The target is a PepSY domain-containing protein from Pseudoalteromonas.

Target sequence: MRLSVCLFLLGLFLTSNSALSAEKPTEQTITKKQAVELALASYAGRTLKITEQGDNFIVRILQSNGRIVDLKVNKMTGEVKKD

Starting minibinder: SRPRRGVRRAIRRFTALARRLRSRELKEIFAAMVGNGIQILRIRSVAEARRKANNVLGNYARILERIVGEHSRDDAAIARAAIRTIRRFLRENQ

Backbone model:
Amino acid sequence: MRLSVCLFLLGLFLTSNSALSAEKPTEQTITKKQAVELALASYAGRTLKITEQGDNFIVRILQSNGRIVDLKVNKMTGEVKKD
Amino acid sequence: SRPRRGVRRAIRRFTALARRLRSRELKEIFAAMVGNGIQILRIRSVAEARRKANNVLGNYARILERIVGEHSRDDAAIARAAIRTIRRFLRENQ
Repeated sequence: MRLSVCLFLLGLFLTSNSALSAEKPTEQTITKKQAVELALASYAGRTLKITEQGDNFIVRILQSNGRIVDLKVNKMTGEVKKD
Repeated sequence: SRPRRGVRRAIRRFTALARRLRSRELKEIFAAMVGNGIQILRIRSVAEARRKANNVLGNYARILERIVGEHSRDDAAIARAAIRTIRRFLRENQ
């Protein structure tokens, strides 16, 4: 069994993960544009307003039936929660 | 019909009120109310038009009530005038 080959391939995989380095949210926050995109993935509609509230963006979406939903989007994780 | 006349009257009032708004958010909400009103005028069935108008305008009144405190005194007054217009429509078109 060639264990050293597996470790070498893992090393190359880690070094070639530069395309995945954009997924390091711990030191960077998501943008307002990303927050809107995440909110719209959960609730279809037209964005009326985005504000910031502590660790969250608050995204206000107007739905076609005339309802408004306010969504909290975590600046660090991108988790979407109905406000 | 009575529901259509009420919807036309509401559209005219929303259009006039919207010219006085400064808030982009409220201008977009009023534009959506007008657009929905225009679509309701195309409904042939009086009963369906009444149901749709009551539902859609009722939703907008609740939304405006929820957010009115976020706006300037002048814009809030305009939003409250629209809420009164909607509530009058709902009373008259039960």

All structures and binding outcomes here are computer predictions, not measurements.

Engineered into the starting design, Glu28Ile + Asn55Asp greatly tightens predicted binding. On binder helix 2, Glu28 rests against target Leu48, whereas Ile28 reaches both Leu48 and Arg46, plausibly a better match for their nonpolar carbons. On helix 3, Asp55 only grazes target Arg67. Neither substitution can be credited alone, and both carry forward.

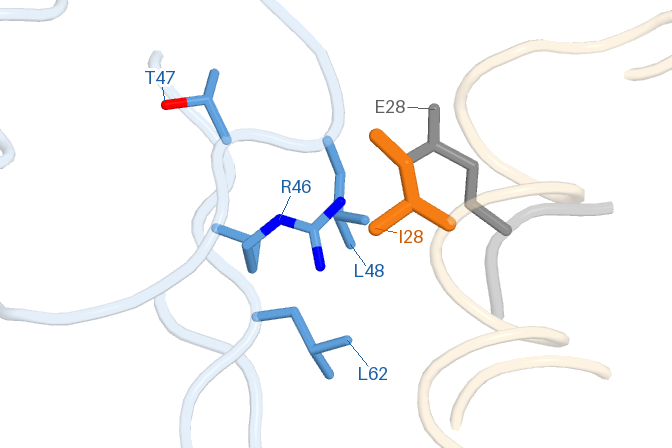
Glu28Ile beside target Arg46 and Leu48, with the old side chain gray, the new one orange and target residues blue. These views use one predicted model apiece and draw its polar contacts as dashes; only those that persist from model to model count as bonds in the text.

Here's what Glu70Val does to this binder: it sharply lowers predicted affinity. Glu70, on helix 3, forms salt bridges with target Lys49 and Arg60. Valine cannot pair with those positive charges, which probably explains why the variant has no reliable bound arrangement.

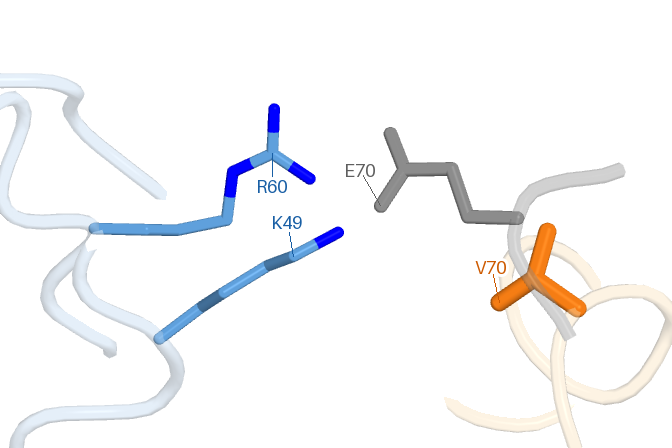
Glu70Val with target Lys49 and Arg60.

Carrying Glu25Asp + Ile28Met, the modelled complex appears far less stable than the best design so far. Glu25, on binder helix 2, lies against target Leu48 and Lys49 and pairs with Arg60. Aspartate may be too short for that job, or methionine may fit worse than Ile28, but the variant's placement is too uncertain to tell.

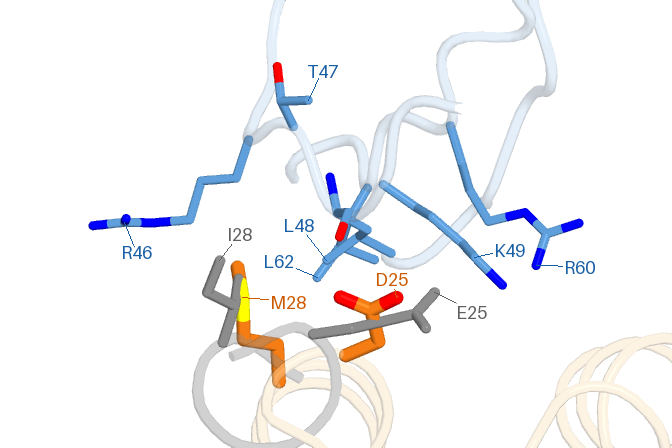
Glu25Asp + Ile28Met near target Arg46, Leu48, Lys49 and Arg60.

Built into the best design so far, Glu25Ser + Arg66Met greatly loosens predicted binding. Binder Glu25 pairs with target Arg60, and Arg66 on helix 3 pairs with target Asp70. Both replacements are neutral, so lost charge pairing is a likely reason that no convincing complex emerges.

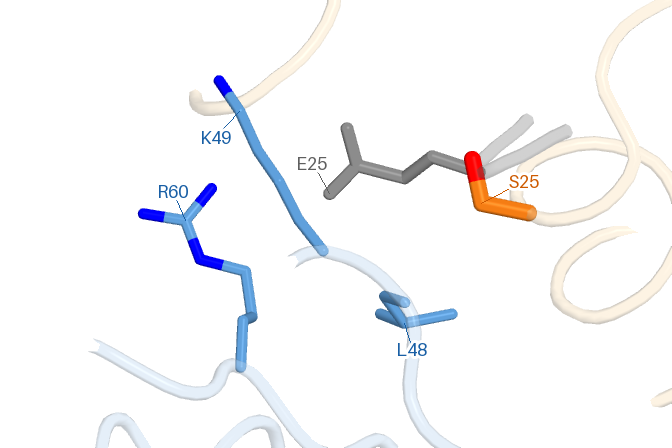
Glu25Ser with target Leu48, Lys49 and Arg60.

What Val56His does is lower the expected affinity. This helix 3 position sits against target Asn65 with either side chain, so the contacts don't explain the drop. The larger, more polar ring may simply fit less comfortably.

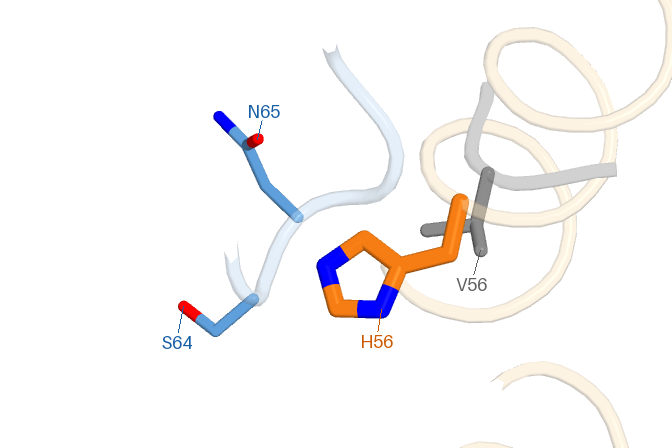
Val56His beside target Ser64 and Asn65.

With Tyr60Phe, the computed complex looks less stable than the best design so far. The ring, on helix 3, stays against target Gly66 and even adds contact with Leu62. Since only the hydroxyl is removed, that group seems to be worth more than the extra packing.

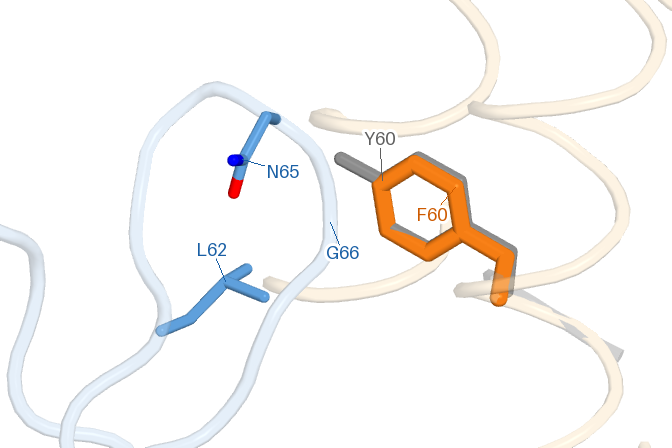
Tyr60Phe with target Leu62, Asn65 and Gly66.

Introducing Ile29Tyr tightens predicted binding. On helix 2, Ile29 touches target Leu48, while tyrosine instead reaches Leu62 and Gly66 and hydrogen-bonds to the Gly66 backbone. Binder Glu25 also gains a salt bridge to target Lys49. These gains apparently outweigh binder Asn59 and Ile63 losing their packing against Gly66, and Tyr29 carries forward.

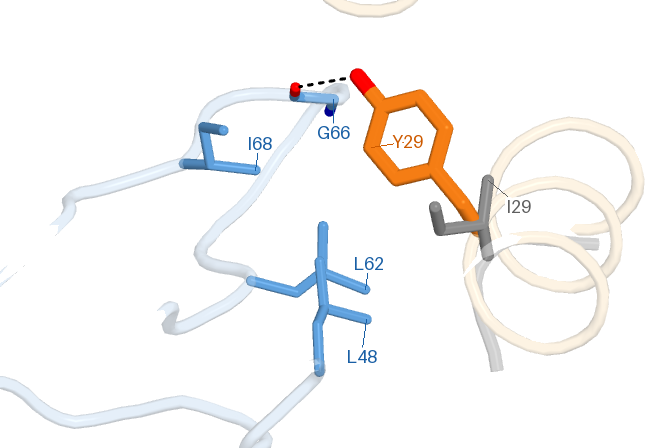
Ile29Tyr among target Leu48, Leu62, Gly66 and Ile68.

The effect of Glu25Asn + Tyr60Phe is a steep fall in predicted affinity. In the best design so far, Glu25 pairs with target Lys49 and Arg60, and Tyr60 hydrogen-bonds to the target's Gly66 backbone. The variant removes both the charge and the hydroxyl, and it cannot be placed with confidence.

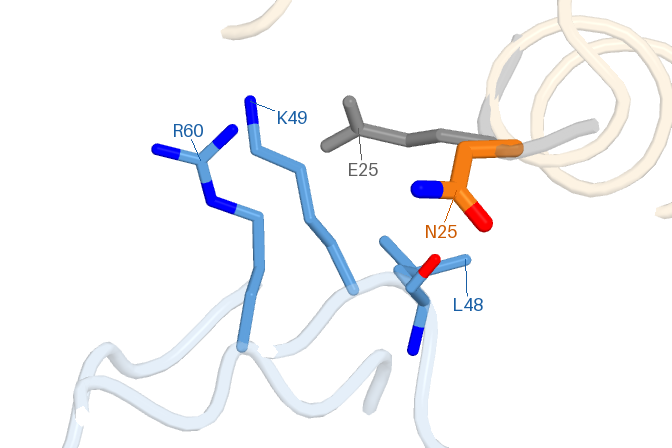
Glu25Asn overlaid on the earlier design's pose, with target Leu48, Lys49 and Arg60.

Bearing Glu25Leu + Lys52Ala, the modelled complex appears much less stable than the best design so far. Leucine could suit target Leu48 but cannot replace the salt bridges of Glu25, and no dependable pose results. Lys52, on helix 3, only brushes target Asn65, so position 25 is the likelier cause, though it isn't isolated.

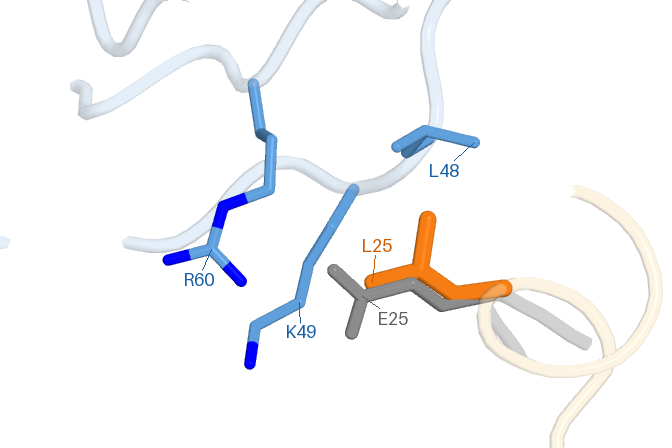
Glu25Leu overlaid on the earlier design's pose, near target Leu48, Lys49 and Arg60.

Added to the best design so far, Val34Ile + Val56Thr severely weakens predicted binding. Val34, on helix 2, makes no consistent target contact, while Val56 leans on target Asn65. Extra bulk might disturb the binder's own packing, or threonine's hydroxyl might be unwelcome, but without a trustworthy pose the cause stays open.

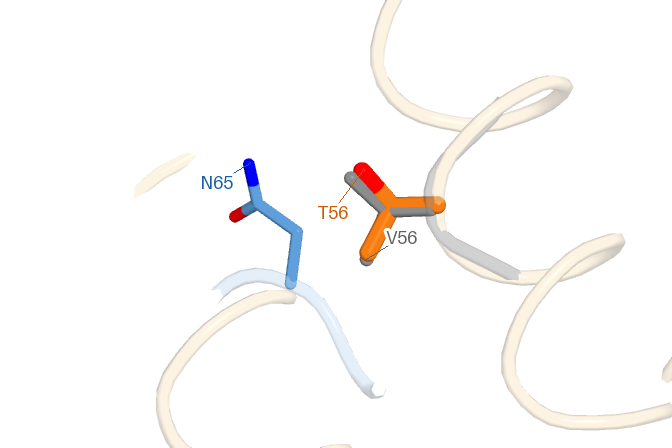
Val56Thr overlaid on the earlier design's pose, beside target Asn65.

Here's what Asn36Ser + Asn59Tyr does: it lowers computed affinity. On helix 2, Ser36 loses a light touch on target Asn65 and Gly66. On helix 3, Tyr59 trades a hydrogen bond to the target's Asn65 backbone for one to the Ile68 backbone, plus contact with Arg67. Binder Tyr29 and Tyr60 stop packing against Gly66 and Glu25 loses its bridge to target Lys49, so the new contacts may cost more than they bring.

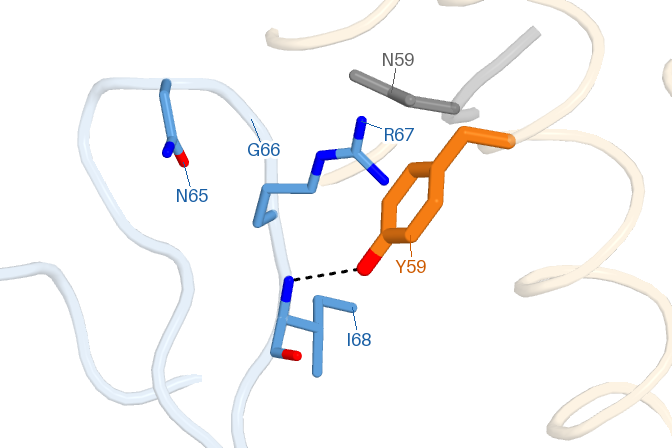
Asn59Tyr with target Asn65, Gly66, Arg67 and Ile68.

Carrying Asn36Gln + Tyr60Ser, the complex is predicted to be less stable than the best design so far. Binder Gln36 stays as peripheral as the asparagine, but Ser60 loses the tyrosine's hold on target Asn65 and Gly66. Binder Tyr29 also lets go of Gly66, suggesting that the large ring at 60 helps seat its neighbours on this loop.

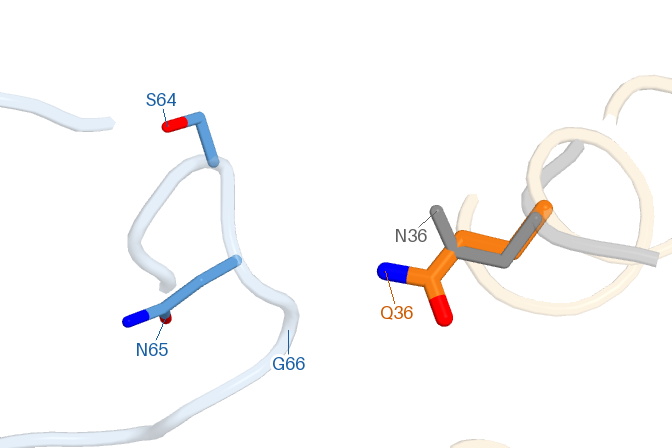
Asn36Gln near target Ser64, Asn65 and Gly66.

Engineered into the best design so far, Arg66Thr + Glu70Phe drastically loosens predicted binding. Helix 3 gives up the side chains that form salt bridges with target Asp70, Lys49 and Arg60, and no clear docking remains. Neutral residues seem a poor match for this charged patch.

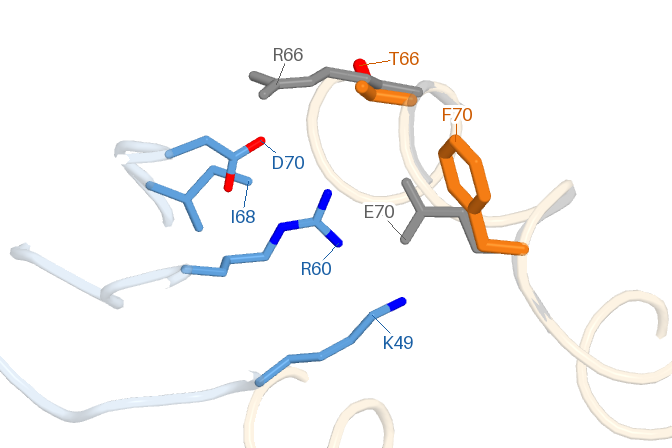
Arg66Thr + Glu70Phe overlaid on the earlier design's pose, with target Lys49, Arg60, Ile68 and Asp70.

As for Glu25Thr + Ala32Val, it cuts expected affinity heavily. The binder docks differently: Thr25 meets target Leu38, and Val32 on helix 2 meets target Ile30, whereas Ala32 just skims target Leu62. Losing the glutamate's salt bridges, crowding at position 32, or both could disfavor the original arrangement.

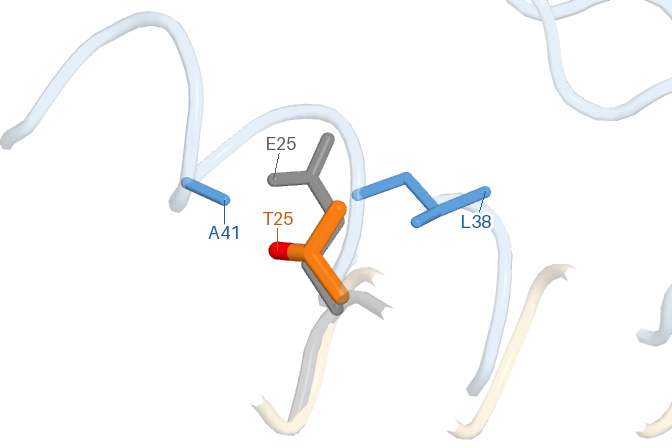
Glu25Thr with target Leu38 and Ala41, the earlier binder overlaid on the variant's pose.

With Asp55Trp + Tyr60Leu, the modelled complex looks far less stable than the best design so far. Again the binder shifts. Trp55 hydrogen-bonds to the target's Leu40 backbone and lies against Tyr43 and Ala44, while Leu60 meets target Ala41. These contacts apparently cannot replace the original site, where Tyr60 holds target Asn65 and Gly66.

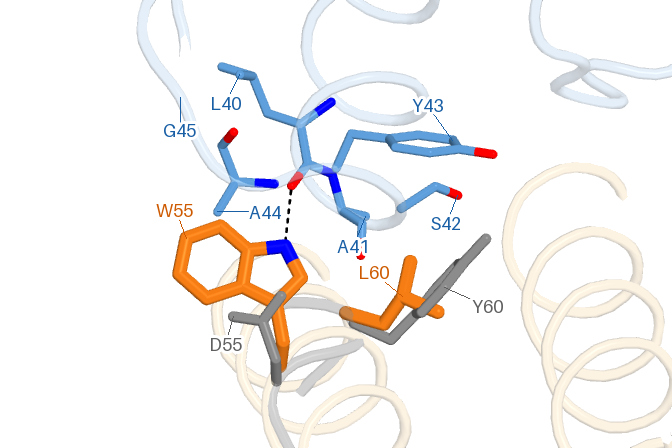
Asp55Trp + Tyr60Leu with target Leu40 through Gly45, the earlier binder overlaid on the variant's pose.

Put into the best design so far, Tyr29Ile + Ile63Gly tightens predicted binding. The restored Ile29 contacts target Leu48 and Ile68, while Gly63 on helix 3 gives up most of the contact that Ile63 makes with Ile68. Binder Asn59 gains packing with target Gly66, binder Tyr60 reaches target Leu62, and binder Arg66 hydrogen-bonds to the Ile68 backbone. Only Gly63 separates this variant from the Glu28Ile + Asn55Asp design, so removing that bulk seems helpful, perhaps by letting the helix settle closer. Both substitutions carry forward.

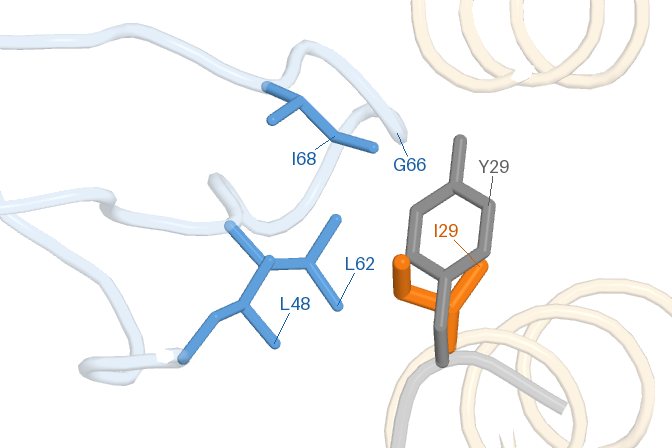
Tyr29Ile among target Leu48, Leu62, Gly66 and Ile68.

Here's what Asn59Met does to this binder: it leaves predicted affinity about unchanged. Methionine keeps the contacts with target Gly66 and Arg67 but loses the hydrogen bond to the Asn65 backbone, and binder Val56 comes off Asn65. That bond looks dispensable here, but with no gain, Asn59 stays.

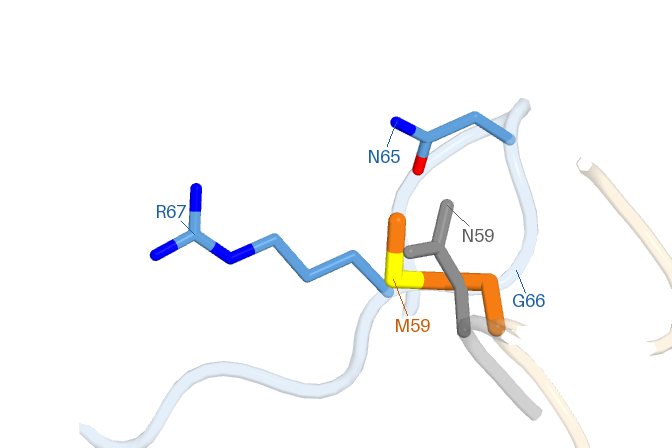
Asn59Met with target Asn65, Gly66 and Arg67.

The best design overall carries Glu28Ile + Asn55Asp + Ile63Gly. Its interface is modelled with confidence, and it is predicted to bind far better than the start.

Final sequence: SRPRRGVRRAIRRFTALARRLRSRELKIIFAAMVGNGIQILRIRSVAEARRKANDVLGNYARGLERIVGEHSRDDAAIARAAIRTIRRFLRENQ

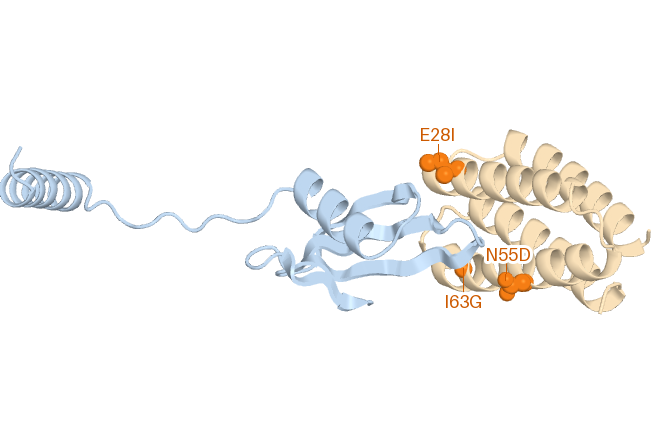
The whole final complex, with the target pale blue, the binder pale orange and side chains that differ from the start as orange spheres.

Against this target, the predictions favor glutamates at binder positions 25 and 70, facing target Lys49 and Arg60. Every variant that replaces either fares far worse, although only Glu70 is changed alone. They also favor nonpolar packing on the target's strands, with Ile28 and Ile29 covering target Arg46, Leu48 and Ile68. Tyrosine is preferred at 29 when position 63 is isoleucine, but Ile29 with a tiny Gly63 does better still.

Along the target's Ser64 to Ile68 stretch, the favored binder keeps Tyr60 with its hydroxyl, a compact Val56, and asparagine or methionine at 59. Its Asn36 and Arg66 hydrogen-bond to the target backbone, though neither is tested separately. The predictions argue against neutralizing the acidic anchors, trimming Tyr60, putting histidine at 56, or gaining new contacts at the expense of the established pose.